# Fitting a minibinder to the loops of a cupin

How does a helical binder grip a surface rich in proline and glycine, where small rings and bare backbone supply much of the chemistry? That is the problem posed by this site on a mannose-6-phosphate isomerase-like protein of the cupin superfamily, from Pseudonocardia.

Target sequence: MSELPDRSYVLDQHMRITVLTRGGETDGRHDLVRGFAGPGMATALHAHSRYEERLFMLDGELTVWAGEERVVLGPGDFYTIRRNVPHMLQAGPSGADTLNISSPAAFAELVERTATPARLAGPETALDLDLFMRVTAELGDTVLGPPGTTPGSLGPGAADAIHAARPPVPGPHA

Starting 78-residue minibinder: MSKLAEKIDPKILKKYLKAYKENSDLEKNGPKGGSQEELDKAQERLDDAGQEVLEAIEKLGENPESVDVDLFAVIFFQ

Backbone model:
Amino acid sequence: MSELPDRSYVLDQHMRITVLTRGGETDGRHDLVRGFAGPGMATALHAHSRYEERLFMLDGELTVWAGEERVVLGPGDFYTIRRNVPHMLQAGPSGADTLNISSPAAFAELVERTATPARLAGPETALDLDLFMRVTAELGDTVLGPPGTTPGSLGPGAADAIHAARPPVPGPHA
Amino acid sequence: MSKLAEKIDPKILKKYLKAYKENSDLEKNGPKGGSQEELDKAQERLDDAGQEVLEAIEKLGENPESVDVDLFAVIFFQ
Repeated sequence: MSELPDRSYVLDQHMRITVLTRGGETDGRHDLVRGFAGPGMATALHAHSRYEERLFMLDGELTVWAGEERVVLGPGDFYTIRRNVPHMLQAGPSGADTLNISSPAAFAELVERTATPARLAGPETALDLDLFMRVTAELGDTVLGPPGTTPGSLGPGAADAIHAARPPVPGPHA
Repeated sequence: MSKLAEKIDPKILKKYLKAYKENSDLEKNGPKGGSQEELDKAQERLDDAGQEVLEAIEKLGENPESVDVDLFAVIFFQ
């Protein structure tokens, strides 16, 4: 009998993620995670160069700052964050319980390589930021500002400069 | 990571951490945490403080685009 692997992870005391579908299970076409962010938790301001992120709200409230949009998502709401769009996500007073789809697969790999398996987590569990940032860079993610900052904090030229200055993405073998 | 945080003016970092906590506390409390005007001003302060941190990191490097924003984020999760 084979044992099923543990698929629940803690990034820190404020964010728990369960990997429901790994990229390997879809030949890289997408992955799927369920995430819970604790009340008031805010992500860094960041962008994904290689994948889109699709959010479906299960419970709670999530404010999405994406490009020039600000939208508050509640249960049943859906939002797509396109590639290269700067965004920040912040949970409301009851937290946010979401399904998150990366297309193509990316985010589940970040979680599995960097977060603490839930069975090993404790009160002092903290994200290994060095490893997290290295893996985000490998996946083509760019952090544009510290947690809680919005795309409005970027000057009109900052987003353009980021796109213009990025080297060509090294292709797979052509 | 913590090495970069040690090079940044601690007054700038403290201002950002205070603004982050104020924003987070208002958001945690929902409607009772503050009016929309209070939330908007807290967000404005957080954006401004975050920009000051970014500018401080740029002063440590020669080119703002060459300062890895990923490394910047590392200093705040320590």

Every structure and binding outcome here comes from computation, not experiment. Each trial edits the parent, the best design so far. Residues belong to the binder unless marked as the target's.

## D47G + F76Y

How should D47G + F76Y compare with the parent? Binding is likely much impaired. In the parent, Asp47 on helix 3 hydrogen-bonds to the backbone and side chain of target Thr150, while Phe76 only grazes target Leu129. The variant cannot be placed reliably, plausibly because glycine lacks the carboxylate for those bonds.

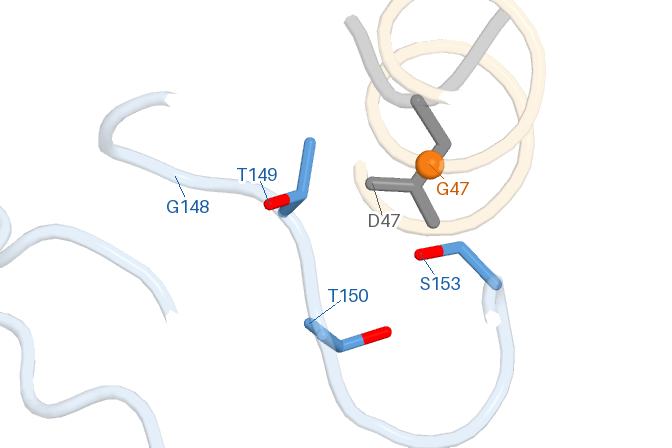
D47G beside target Thr150 and Ser153, with old side chains gray, new ones orange and target residues blue. The close-ups each come from a single predicted structure, whose polar contacts are dashed; some don't hold up in repeat predictions, and the text doesn't count them.

## G30Y + L46T + F77M

Does binding rise after G30Y + L46T + F77M? No, it is predicted to fall. Position 30 still skims target Pro93, and Thr46 keeps leucine's contact with target Gly148. Met77, however, loses phenylalanine's hold on target Leu129 and Pro147, suggesting that this loop position benefits from a ring.

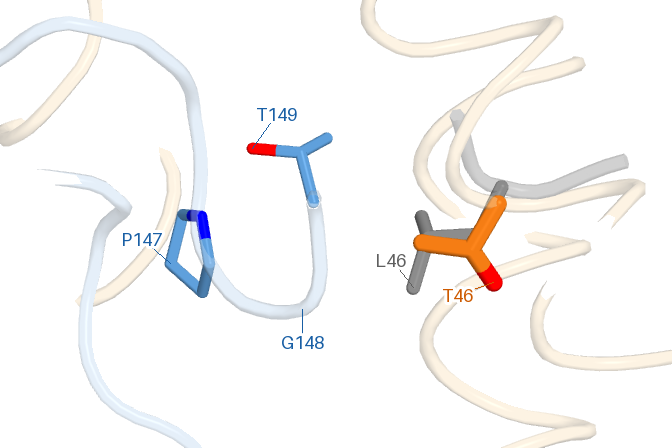
L46T near target Pro147, Gly148 and Thr149.

## N29Y + G50T

Does N29Y + G50T give better affinity? No, predicted affinity is far poorer, with no dependable binding geometry. The parent's Asn29 brushes target Pro93, and Gly50 brushes target Pro146 and Thr149. A branched threonine may crowd that loop, though neither edit is tested alone.

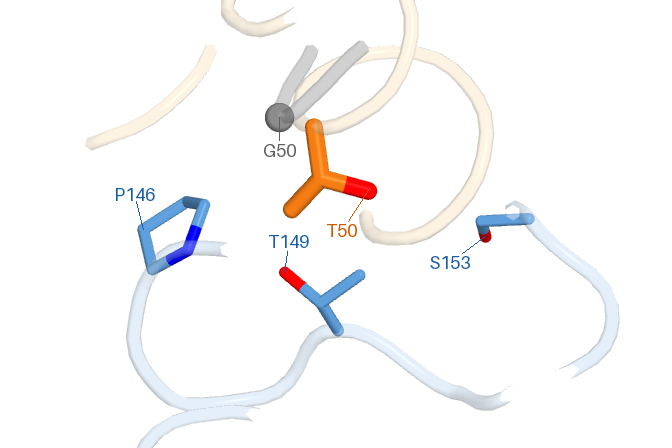
G50T near target Pro146, Thr149 and Ser153.

## N23D + Q51L + F77V

What should we expect from N23D + Q51L + F77V? Binding is likely impaired. Asp23 retains the hydrogen bond to target Gln90, and position 51 remains marginal. The short Val77 lets go of target Leu129 and Pro147, and Gln43 loses target Trp65, so lost packing is a plausible cause.

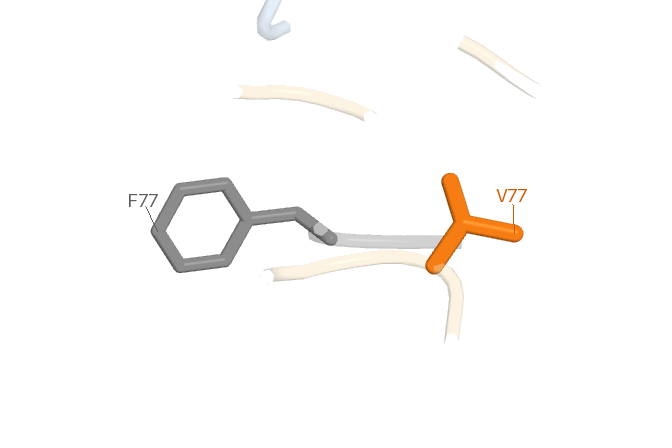
F77V, with the old binder laid onto the new pose and no target residue close enough to draw.

## M1V + L46R + V69S

Does M1V + L46R + V69S strengthen binding? No, computed binding falls steeply, and no convincing complex emerges. Met1 and Val69 have no lasting target contact in the parent, whereas Leu46 rests on target Gly148. A long, charged arginine may fit poorly against that backbone.

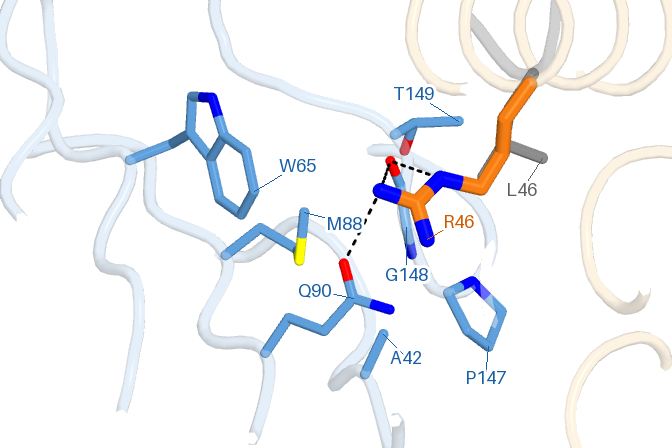
L46R with target Trp65, Met88, Gln90 and Gly148.

## E27Q + D47E

Is affinity better with E27Q + D47E? No, it is predicted to be poorer. Gln27 still lies against target Gln90. Glu47 keeps a hydrogen bond to target Thr150 but loses the backbone bond and the contact with target Ser153, while Gln43 slips off target Thr150. The extra methylene apparently misplaces the carboxylate.

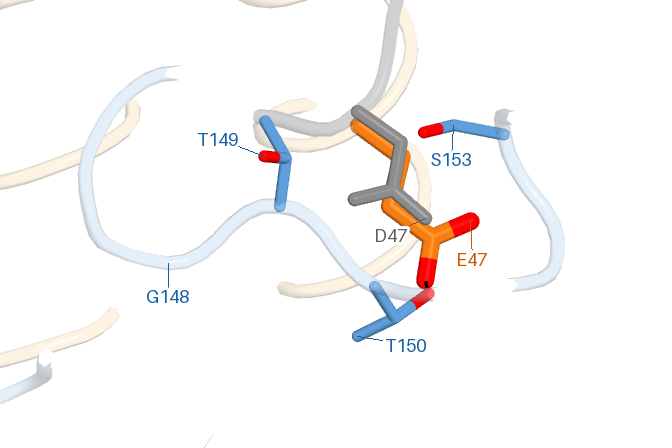
D47E beside target Thr150 and Ser153.

## Y16F + L46F + D70Y

How does Y16F + L46F + D70Y fare? Binding is likely much impaired, and the binder's placement is uncertain. Phe16 lacks the hydroxyl that Tyr16 offers to the backbone of target Pro147, and Phe46 adds bulk where leucine meets target Gly148. Either could matter, while Asp70 has no stable contact to lose.

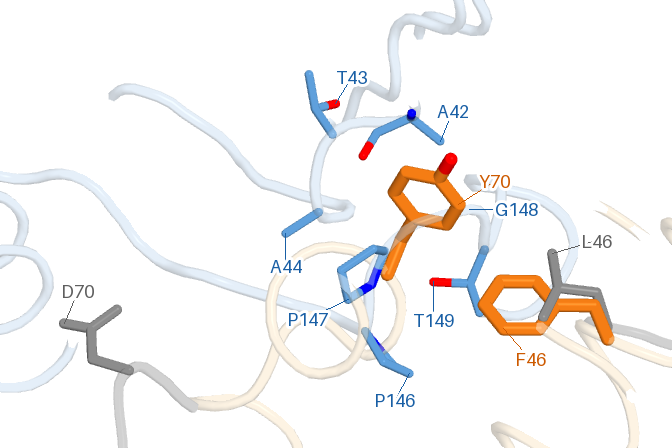
D70Y and L46F laid onto the earlier pose, with target Ala44, Pro147 and Gly148.

## N23T + E27H + D47L

Does binding rise with N23T + E27H + D47L? No, it is predicted to fall sharply, leaving no trustworthy pose. In the parent, Asn23 and Glu27 both engage target Gln90. Leucine cannot reproduce Asp47's hydrogen bonds to target Thr150, making it a reasonable suspect.

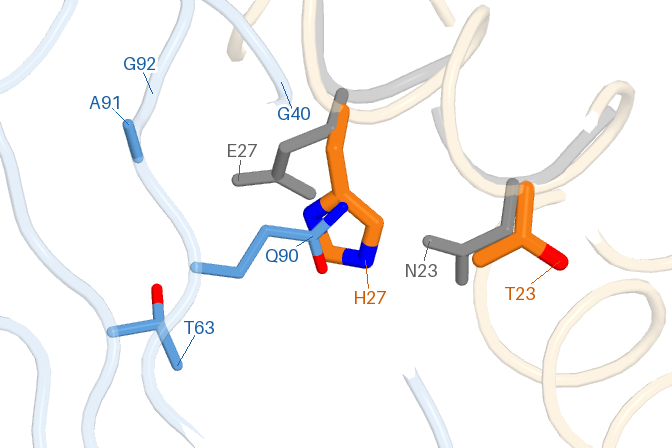
E27H and N23T laid onto the earlier pose, near target Gly40 and Gln90.

## E27H + K59E

Does E27H + K59E improve on the parent's affinity? Yes, predicted affinity is better, and both edits carry forward. His27 on helix 2 keeps glutamate's packing against target Gln90 and adds a hydrogen bond, as suits an imidazole beside an amide. Glu59, like the lysine, stays off the target. The new bond may explain the gain, but the pose also shifts.

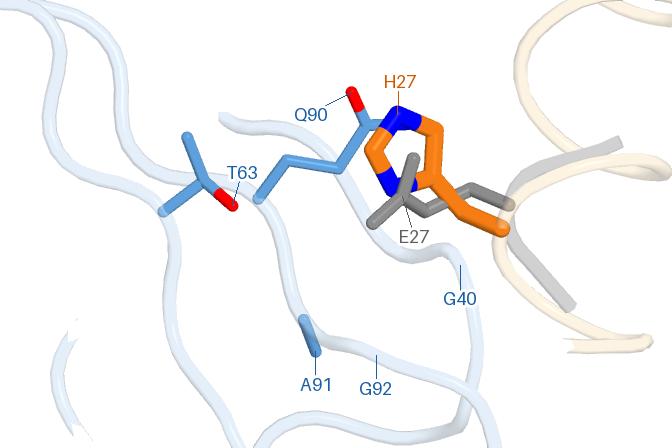
E27H near target Thr63, Gln90 and Ala91.

## K28H + L71F + F72N

What is the outlook for K28H + L71F + F72N? Binding is likely much impaired. His28 still meets target Pro39. On helix 4, Phe72 nestles among target Ala44, Leu129 and Val143, whereas Asn72 reaches only target Met133. The binder moves, Phe71 meets target Val143, and Leu54 leaves target Pro146. A polar amide probably suits this hydrophobic patch poorly.

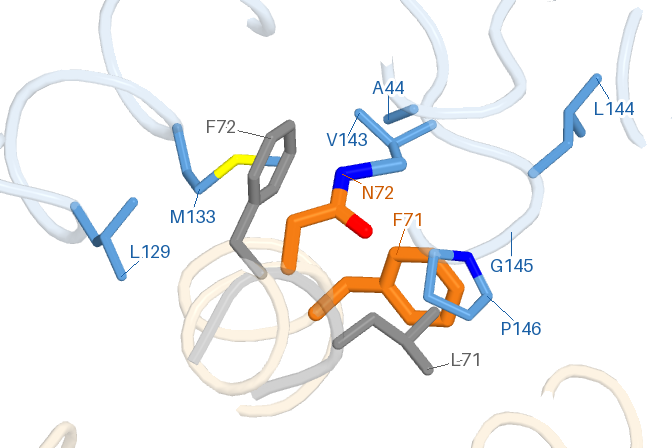
F72N and L71F with target Leu129, Met133 and Val143.

## L46Y + D47Y

Does binding increase after L46Y + D47Y? No, modelled binding drops greatly, with no settled arrangement. Large rings replace the leucine against target Gly148 and the aspartate bonded to target Thr150. Crowding and lost hydrogen bonds could both contribute.

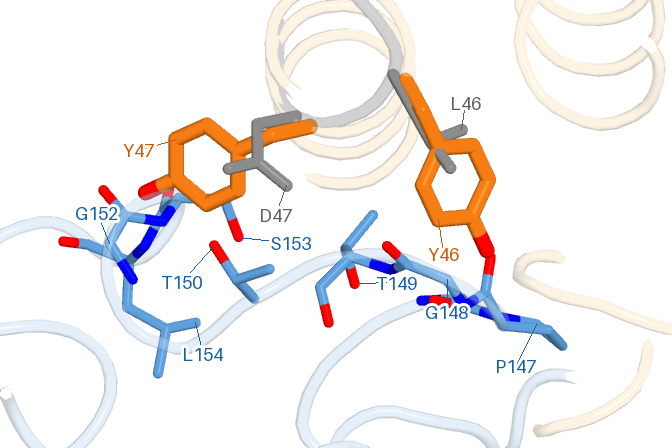
L46Y and D47Y laid onto the earlier pose, beside target Gly148, Thr150 and Ser153.

## Y20I + I75P

Does Y20I + I75P bring better affinity? No, expected affinity is far poorer, and the complex is ill defined. Tyr20 and Ile75 both press against target Pro147 in the parent. Isoleucine removes an aromatic face suited to proline, while Pro75 may distort helix 4.

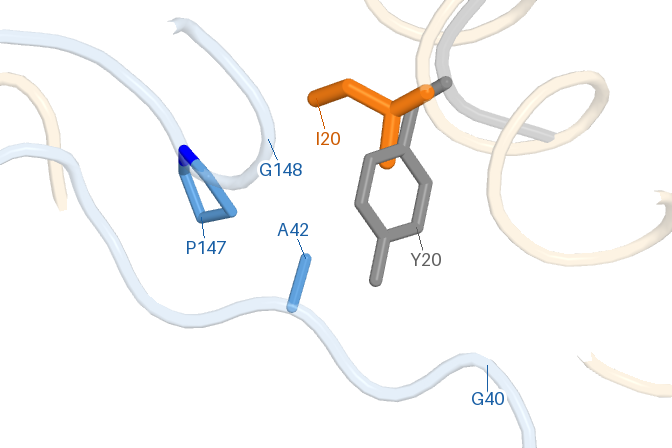
Y20I laid onto the earlier pose, near target Ala42 and Pro147.

## N29K + L54E + D70Q

Where does N29K + L54E + D70Q leave binding? It is likely improved, and this becomes the parent. Lys29 grazes target Pro93 as asparagine does, Glu54 keeps leucine's packing against target Pro146, and Gln70 gains a faint contact with target Leu129. The binder repositions, but these contacts do not explain the gain.

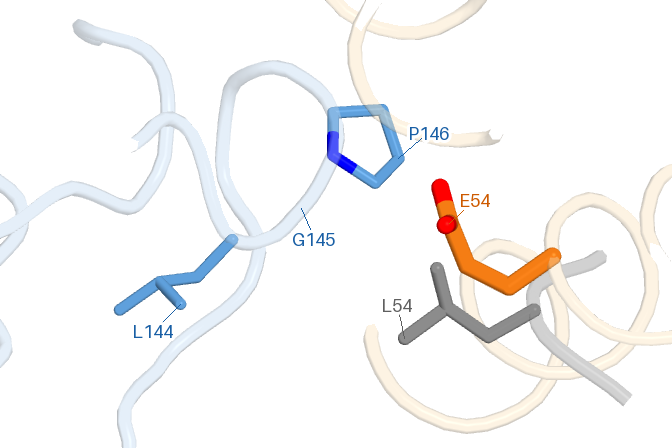
L54E beside target Leu144, Gly145 and Pro146.

## N23Y + K29L

Does binding rise after N23Y + K29L? No, it is predicted to plunge, with no credible placement. Lys29 is peripheral, but Asn23 hydrogen-bonds to target Gln90. Tyrosine is perhaps too large for a bond that both asparagine and aspartate can make.

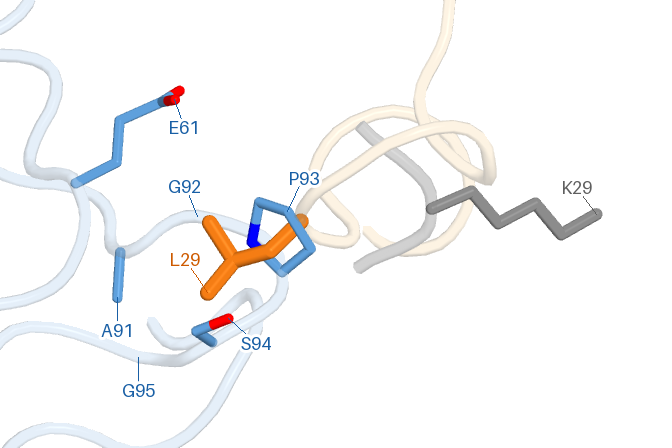
K29L laid onto the earlier pose, near target Gly92, Pro93 and Ser94.

## H27Y + D68G

Does H27Y + D68G offer better affinity? No, predicted affinity is about equal, so the parent stays. Tyr27 lies against target Gln90 without histidine's hydrogen bond. Gly68 only brushes target Val143, giving up Asp68's packing and its bond to the backbone of target Gly145. The contacts do not explain why these losses cost so little.

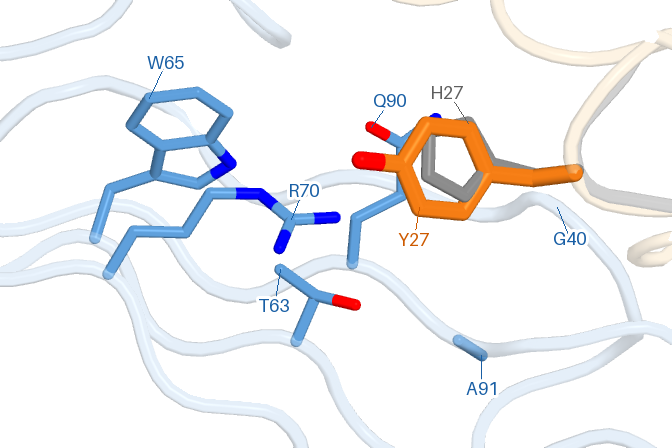
H27Y near target Trp65, Arg70 and Gln90.

## Y20F + D68G + F77K

How should Y20F + D68G + F77K affect binding? It is likely impaired. Phe20 keeps target Pro147 but loses tyrosine's bond to the backbone of target Ala42, and Gly68 again loosens its contacts. Lys77 abandons target Leu11, Thr125, Ala126 and Leu127, where Phe77 sits in this parent. Since D68G seems tolerated alongside H27Y, the other edits are likelier causes.

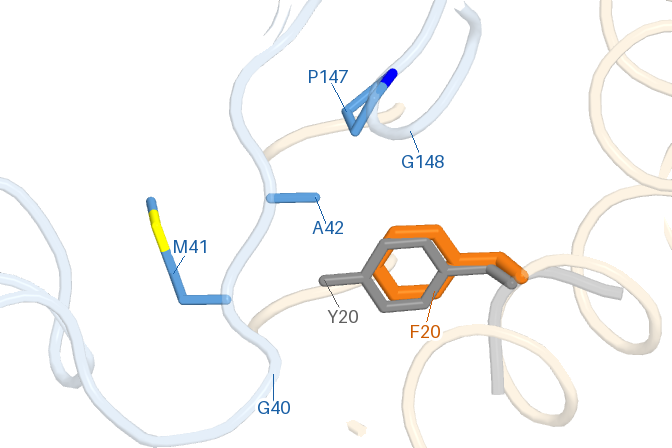
Y20F beside target Ala42 and Pro147.

## S24T + V74A

Does binding increase with S24T + V74A? Yes, it is predicted to rise, and both edits are kept. Thr24 trades serine's bond to the backbone of target Gly40 for light contacts with target Gly40 and Gln90. Position 74 has no persistent contact either way. Alanine may favor helix 4, but the contacts leave the gain unexplained.

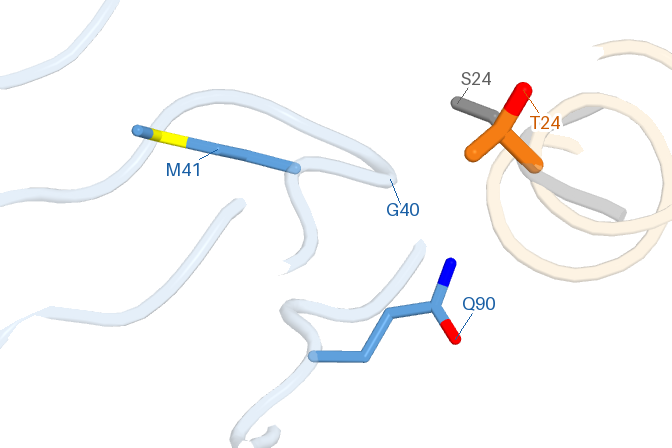
S24T near target Gly40, Met41 and Gln90.

## S24T + E27H + N29K + L54E + K59E + D70Q + V74A

These accumulated edits give the best design, which has a confidently modelled interface and is predicted to bind far better than the start.

Final sequence: MSKLAEKIDPKILKKYLKAYKENTDLHKKGPKGGSQEELDKAQERLDDAGQEVEEAIEELGENPESVDVQLFAAIFFQ

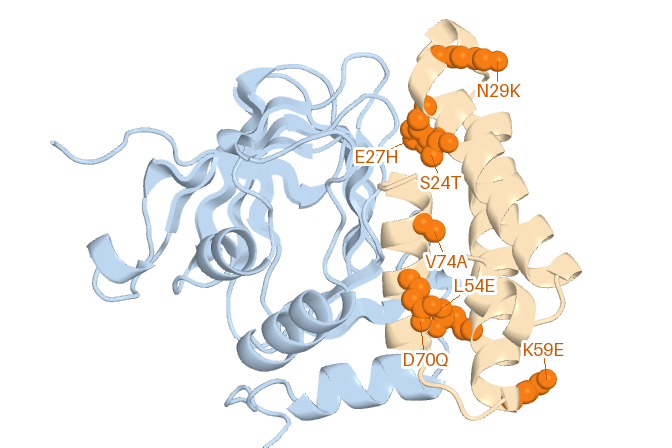
The final complex, with the target pale blue, the binder pale orange and side chains that differ from the start as orange spheres.

So what does this target want? Because edits come in groups, each preference is an inference. Around target Pro146 and Pro147, the predictions favor aromatic and aliphatic surfaces: Tyr16, Tyr20, Leu71, Phe72 and Ile75. Further along that loop, they favor Leu46 against target Gly148, a tiny Gly50, and hydrogen bonds from Gln43 and the short carboxylate of Asp47. Target Gln90 is served by polar Asn23 and His27, and the patch around target Leu127 by the rings of Phe72 and Phe77.

The predictions discourage bulk at 23, 46 and 50, a polar residue at 72, and proline in helix 4. Every trial replacing Leu46, Asp47 or Phe77 lowers predicted binding, so those side chains are the first to preserve.